# Nanobody variants against a SixA phosphatase family protein

The target is a SixA phosphatase family protein from Flavihumibacter.

Target sequence: MRQFFPFLILLSILSITSCTQKYFIVRHAEKAQPSDGIVMNTPNDPPLSAAGNQRALALKERLSAEKIDAIFSTNTVRTLSTAAGVAADKKLEVQQYAKVDSSLITKLRSQKGNVLIVGHSNTVDDLVNGLMGKEEFKDLPDTAYDNLFIVLVKGKRLTFLREKFGQPSQ

Starting nanobody, numbered sequentially along the chain: EVQLVESGGGLVQPGRSLTLSCAASGFTFEDNYMGWYRQAPGKQRELVAAIIEIVTRYADSVKGRFTISRDNAKNSIYLQMNSLRPEDTALYYCAARSTATGKGYWGQGTQVTVSS

A model of the two together, with the target as the first chain:
């Protein structure tokens, strides 16, 4: 009497998800200038320029292959517009923050997975430095829109990377 | 030619609700900025609510009371206005801005009057 043991094909255990967590940090894209014939710049809340919209698209493309699990932005038209394409692509709501303080940094560190944070030329350094726990750089120049800051977290190891994306800014 | 046509304004008592509608034509909706602005007599035009893709922005004075929504199939945006107050009295404008060109467009406006 022959017993057939059905051998199930070995269920490959998919790799455990990476232990590396990524924080992607950008300044809002280029804002409309008065010379652009602004119709909706009120009150001191300008929308993106045409160049800014192209930069927001470039951010979406740069992050298209990344798994983004949360998005944070301040509550301005320009910062929200910078995040909007990524938010739509990833089907995520944008979580709003007012200022970069220890409470925000704690909340960012509590996130599970990869995070996009949109800020301002005078706050993106505070975001990076807060997550790194040390001073990596100070404020961006007013014309620097093409920087993508990346904080990688693997266990207790922190790594800071700086890339360019989209068209070079002036 | 881009056209924005508002409707749904009127006279209402404080605490009541209205829904404003804006139908757009000559305009591709998907990636464009759209919003509601208002202008009270003697005041500057101000943002009420905006929608960019799926992301919304509200003025602090209306947050929690007003809701902007978009229906791409109808090429329309809406403003649900709840708990209306006399200070919401204004001419409400639909607005759009092309992400491709940066050009902005306004509707003709619809009057909302909140009075006892």
């Amino acid at each position: 009497m022959r017993q057939f043991f059905p051998f199930l094909i070995l269920l490959s255990i998919l790799s455990i998800t990476s232990c590396t967590q990524k924080y992607f940090i950008v300044r809002h894209a280029e804002k409309a200038q008065p010379s652009d014939g602004i119709v909706m710049n009120t009150p001191n809340d300008p929308p993106l320029s045409a160049a800014g919209n192209q930069r927001a698209l470039a951010l979406k493309e740069r992050l298209s292959a990344e798994k983004i699990d949360a998005i944070f932005s301040t509550n301005t038209v320009r910062t929200l517009s910078t995040a909007a394409g990524v938010a739509a692509d990833k089907k995520l709501e944008v979580q709003q923050y007012a200022k970069v303080d220890s409470s925000l940094i704690t909340k960012l560190r509590s996130q599970k997975g990869n995070v996009l944070i949109v800020g301002h030329s005078n706050t993106v350094d505070d975001l990076v430095n807060g997550l790194m726990g040390k001073e990596e750089f100070k404020d961006l120049p007013d014309t620097a829109y093409d920087n993508l800051f990346i904080v990688l977290v693997k266990g207790k190891r922190l790594t800071f990377l700086r890339e360019k994306f989209g068209q070079p800014s002036q | 030619e881009v056209q924005l046509v508002e409707s749904g304004g009127g006279l209402v008592q404080p605490g009541r609700s209205l829904t404003l509608s804006c139908a757009a034509s000559g305009f591709t909706f998907e990636d464009n900025y759209m919003g509601w602005y208002r202008q009270a007599p003697g005041k500057q035009r101000e943002l009420v609510a905006a929608i960019i893709e799926i992301v919304t922005r509200y003025a602090d004075s209306v947050k929690g009371r007003f809701t902007i929504s978009r229906d791409n199939a109808k090429n329309s945006i809406y403003l649900q206005m709840n708990s209306l107050r006399p200070e919401d009295t204004a001419l409400y404008y639909c607005a759009a801005r092309s992400t491709a060109t940066g050009k902005g467009y306004w509707g003709q406006g619809t009057q909302v009057t909140v009075s006892s």

All structures and binding effects here are computed predictions, not measurements.

Mutant 1. Q: The binder's Tyr33 touches target Met40 and Val77. Its Arg57 forms a salt bridge with target Asp45, hydrogen-bonds to the Asn75 backbone and lies against Asn75, Thr76, Val77 and Leu80. Can I order Tyr33Arg + Arg57Tyr without losing binding? A: No, predicted binding drops sharply. The mutant has no reliable pose, so contacts cannot explain the loss.

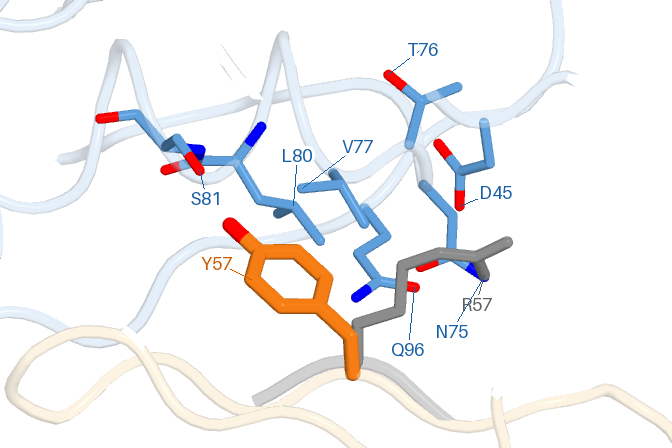
Arg57Tyr overlaid on the parent's pose near target Asp45, Asn75 and Leu80, with the old side chain gray, the new one orange and target residues blue. Throughout, dashed lines are the polar contacts of just the one model drawn; only those that persist from model to model count as bonds in the text.

Mutant 2. Q: Met34Val + Arg57Phe replaces the same arginine and a binder methionine with no stable target contact. Would it bind better or worse than the parent? A: Better, by prediction, and it becomes the parent. Phe57 covers target Asn75, Thr76, Val77 and Leu80 without the salt bridge, and binder Tyr58 gains a backbone hydrogen bond to Asn75. Val34 makes no lasting contact, but neither substitution can take sole credit.

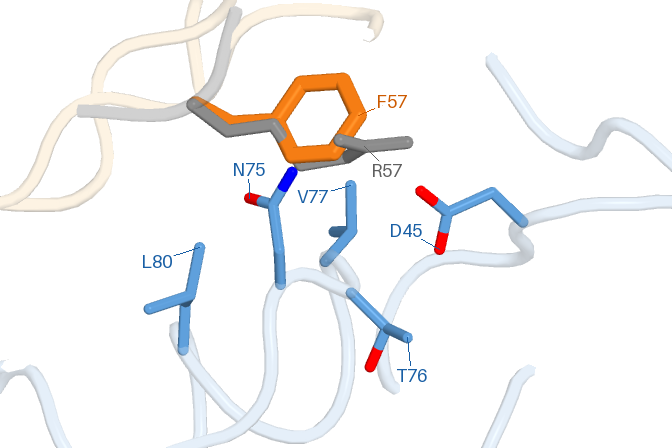
Arg57Phe beside target Asp45, Asn75, Thr76, Val77 and Leu80.

Mutant 3. Q: Binder Ile54 rests on target Ala87 and Ala88, and binder Ala95 on target Met40. Is Ile54Leu + Ala95Asp affinity-enhancing, affinity-reducing or neutral? A: Strongly affinity-reducing, as modelled. The pose changes, and neither new residue keeps hold of the target. Putting a charge beside the nonpolar Met40 is a plausible cause.

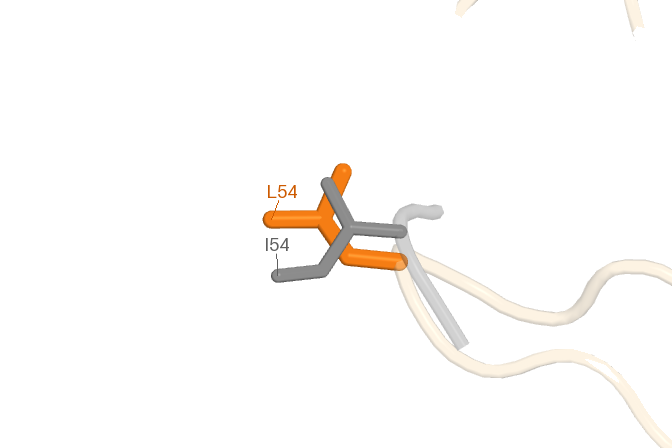
Ile54Leu, with the parent overlaid on the mutant's pose.

Mutant 4. Q: Binder Glu53 lies against target Ala84 and Ala88. Does Glu53Leu undermine what the parent does well? A: No, it improves predicted binding and is carried forward. Leu53 touches Ala84. These helix alanines offer no partner for a charge, so a nonpolar side chain probably suits them better.

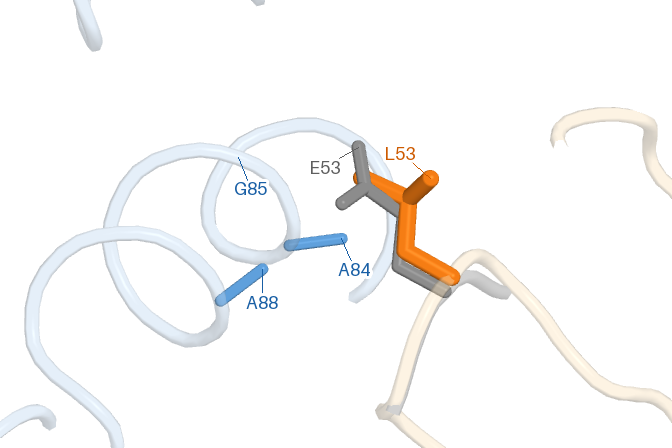
Glu53Leu beside target Ala84, Gly85 and Ala88.

Mutant 5. Q: Binder Phe57 covers the target patch around Thr76, and binder Tyr58 hydrogen-bonds to target Asn75. Briefly, what does Phe57Tyr + Tyr58Thr do to binding? A: Little change is predicted, and the parent stays. Tyr57 covers the same patch. Thr58 keeps the hydrogen bond, presumably because it comes from the backbone.

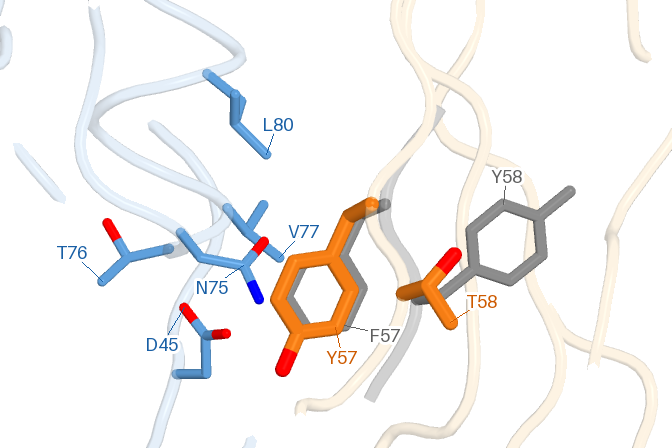
Phe57Tyr + Tyr58Thr beside target Asn75, Thr76, Val77 and Leu80.

Mutant 6. Q: Binder Ile54 contacts target Ala87 and Ala88, while binder Gly104 grazes target Val39 and Met40. Can I order Ile54Phe + Gly104Leu without losing binding? A: No, expect a large drop. Phe54 still reaches both alanines, but Leu104 finds no stable contact, and binder Tyr33, Tyr37 and Ala95 all lose Met40. Extra bulk at either position may displace the binder from that target loop.

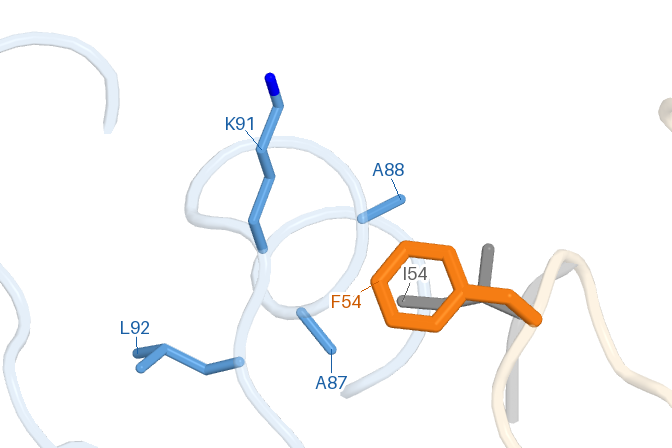
Ile54Phe beside target Ala87, Ala88, Lys91 and Leu92.

Mutant 7. Q: Binder Val55 nestles among target Leu80, Ala84 and Val94. Would Val55Pro bind better or worse than the parent? A: Far worse, by prediction. Pro55 keeps those neighbours, and binder Ile52 and Thr56 even gain contacts. However, binder Asp60 and Thr99 lose their hydrogen bonds to target Asn75 and Asn53, and binder Arg97 leaves target Met40. Proline's constrained backbone may reshape the loop at the expense of the wider fit.

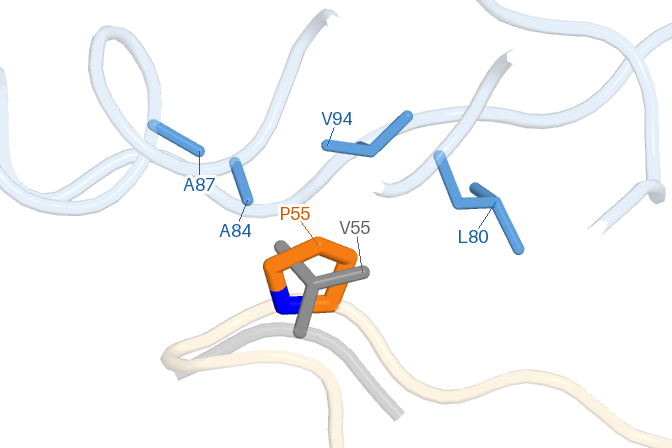
Val55Pro among target Leu80, Ala84, Ala87 and Val94.

Mutant 8. Q: Phe57Tyr + Gly104Ala alters the binder's ring over target Thr76 and its glycine skimming target Val39 and Met40. Is it affinity-enhancing, affinity-reducing or neutral? A: Neutral, as modelled, so the parent stays. Tyr57 adds a hydrogen bond to target Asp45, while binder Tyr33, Ala95 and Arg97 lose Met40. The gain and losses may offset each other.

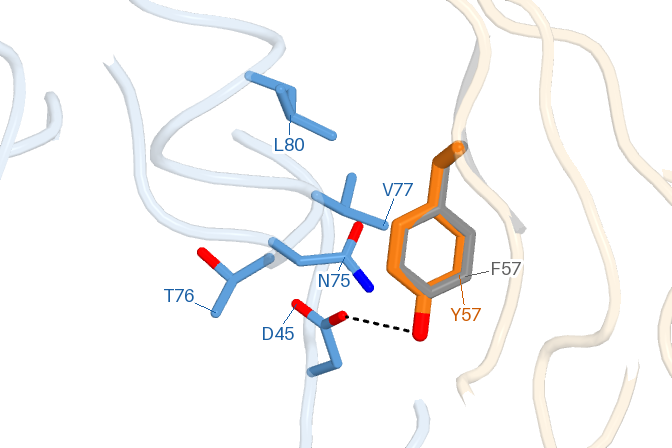
Phe57Tyr beside target Asp45, Asn75, Thr76, Val77 and Leu80.

Mutant 9. Q: Binder Phe57 sits on the target's Thr76 patch, while binder Arg97 touches target Met40 and Pro47 and hydrogen-bonds to the Leu48 backbone. Does Phe57Arg + Arg97Gln undermine the parent? A: No, predicted binding keeps pace, though neither substitution is kept. Gln97 preserves the old contacts. Arg57 regains its salt bridge to target Asp45, while binder Asp60 loses its bond to target Asn75. Position 57 seems to accept either polar bonding or plain packing.

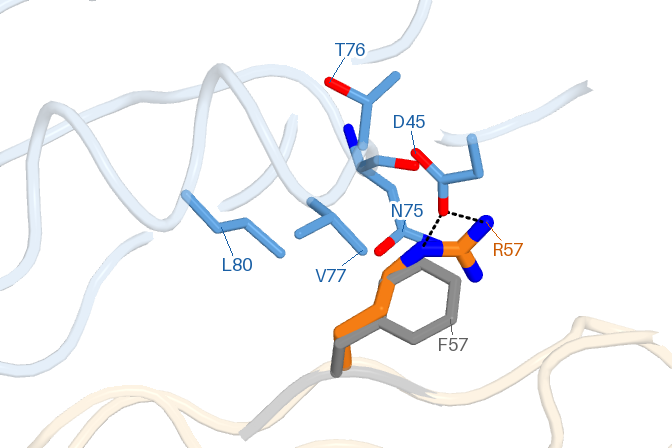
Phe57Arg beside target Asp45, Asn75, Thr76 and Leu80.

Mutant 10. Q: Binder Tyr33 meets target Met40 and Val77, and binder Ile52 meets target Ser81 and Ala84. Briefly, what does Tyr33Arg + Ile52Val do? A: It severely impairs predicted binding, and no dependable pose emerges. Mutant 1 shares both Arg33 and this result, which suggests that a charge fits poorly against Met40 and Val77, though neither mutant isolates it.

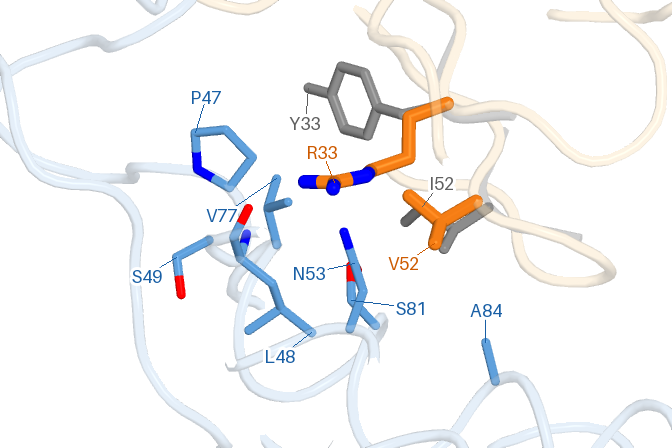
Tyr33Arg + Ile52Val overlaid on the parent's pose near target Pro47, Val77, Ser81 and Ala84.

Mutant 11. Q: Ile52Phe enlarges the binder side chain facing target Ser81 and Ala84. Can I order it without losing binding? A: No, computed binding falls steeply. Phe52 keeps both contacts, but binder Phe57 loses target Asn75 and Thr76, and binder Tyr58 loses its bond to Asn75. The ring probably needs more room than this helix face allows.

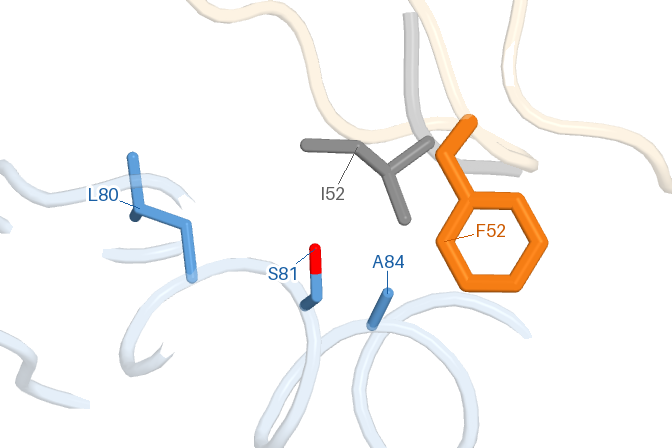
Ile52Phe beside target Leu80, Ser81 and Ala84.

Mutant 12. Q: Val55Asp replaces the binder valine touching target Leu80, Ala84 and Val94. Would it bind better or worse than the parent? A: Much worse, by prediction. The pose shifts, leaving Asp55 just brushing target Val77. Binder Ile52 loses target Ser81, and binder Tyr33 trades Val77 for hydrogen bonds to target Leu48 and Asn53. Burying a carboxylate in valine's nonpolar site is probably too costly.

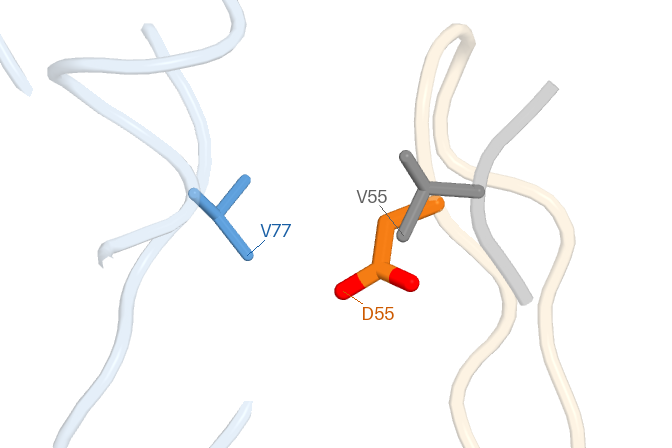
Val55Asp near target Val77, with the parent overlaid on the mutant's pose.

Mutant 13. Q: Binder Ile52 contacts target Ser81 and Ala84, and binder Ile54 contacts target Ala87 and Ala88. Is Ile52Val + Ile54Leu affinity-enhancing, affinity-reducing or neutral? A: Affinity-reducing, as modelled. Val52 hardly reaches its partners and Leu54 keeps only Ala88, so side-chain shape appears to matter. The loss is milder than in mutants 3 and 10, hinting that Asp95 and Arg33 add harm of their own.

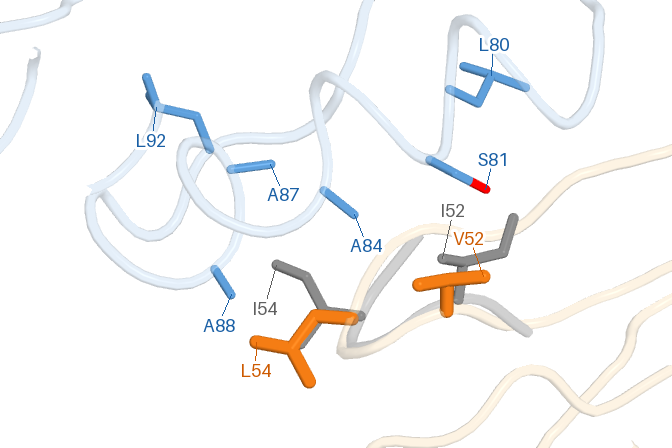
Ile52Val + Ile54Leu along target Ser81, Ala84, Ala87 and Ala88.

Mutant 14. Q: Binder Phe57 covers target Asn75, Thr76, Val77 and Leu80, and binder Ala95 touches target Met40. Does Phe57Leu + Ala95Gly undermine the parent? A: No, it is predicted to keep pace, and the parent stays. Leu57 holds all but Asn75. Contact with Met40 thins at binder positions 95 and 97, while binder Ile52 and Leu53 pick up target Leu80 and Ala88, perhaps compensating.

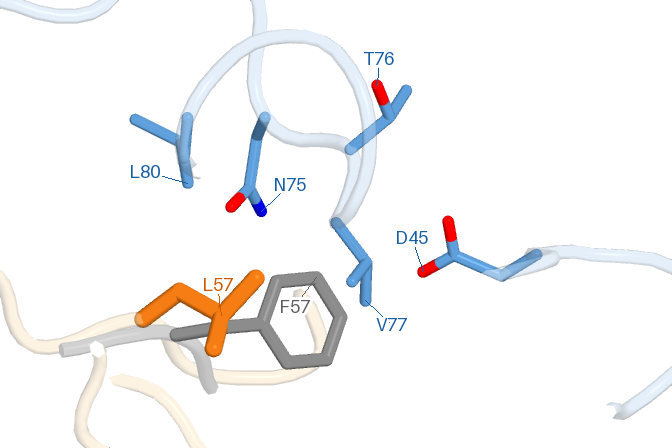
Phe57Leu beside target Asn75, Thr76, Val77 and Leu80.

Mutant 15. Q: Binder Tyr33 touches target Met40 and Val77, and binder Arg97 engages target Met40, Pro47 and the Leu48 backbone. Briefly, what does Tyr33Phe + Arg97Ser do? A: It improves predicted binding, and both substitutions are kept. Phe33 adds Pro47 to its contacts, Ser97 retains only Pro47, and binder Tyr37 and Trp106 lose target Thr42 and Val39. Removing the hydroxyl or the long charged side chain may let the ring settle better, but contacts alone do not explain the gain.

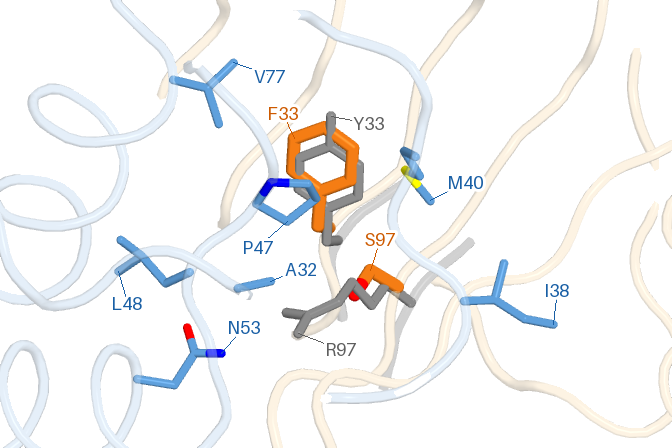
Tyr33Phe + Arg97Ser near target Met40, Pro47, Leu48 and Val77.

The best design overall is mutant 15, which carries Tyr33Phe + Met34Val + Glu53Leu + Arg57Phe + Arg97Ser and is predicted to bind far better than the start.

Final sequence: EVQLVESGGGLVQPGRSLTLSCAASGFTFEDNFVGWYRQAPGKQRELVAAIILIVTFYADSVKGRFTISRDNAKNSIYLQMNSLRPEDTALYYCAASSTATGKGYWGQGTQVTVSS

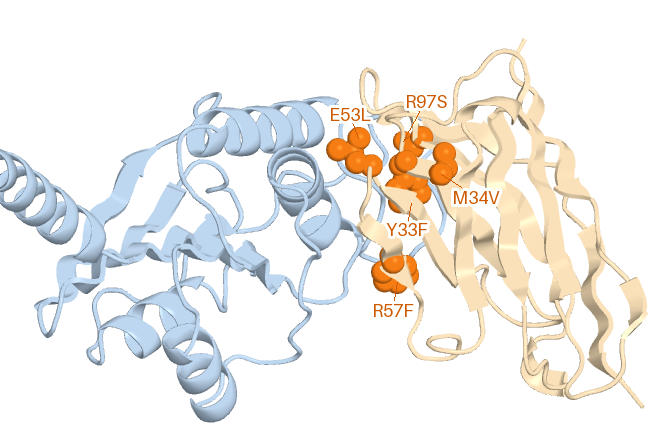
The final complex, with the target pale blue, the binder pale orange and side chains that differ from the start as orange spheres.

The predictions favor a largely nonpolar, closely fitted interface. In CDR2, binder Ile52, Leu53, Ile54 and Val55 follow the target helix from Leu80 to Ala88, where medium-sized aliphatic side chains do best. Binder Phe33, Tyr37 and Trp106 gather aromatic rings around target Met40, and the pairing of Phe33 with a small Ser97 is favored at target Pro47.

Binder position 57 covers the target's Thr76 patch and is more forgiving: phenylalanine, tyrosine, leucine and arginine all appear in designs with similar predicted binding. Backbone hydrogen bonds from binder positions 58 and 99 reach target Asn75 and Asn53, and binder Lys63 bonds to target Gln96.

The predictions argue against phenylalanine at binder position 52, glutamate at 53, and proline or aspartate at 55. With less certainty, because these come only in paired substitutions, they also disfavor Arg33, Val52, Asp95, Leu104, and leucine or phenylalanine in place of Ile54.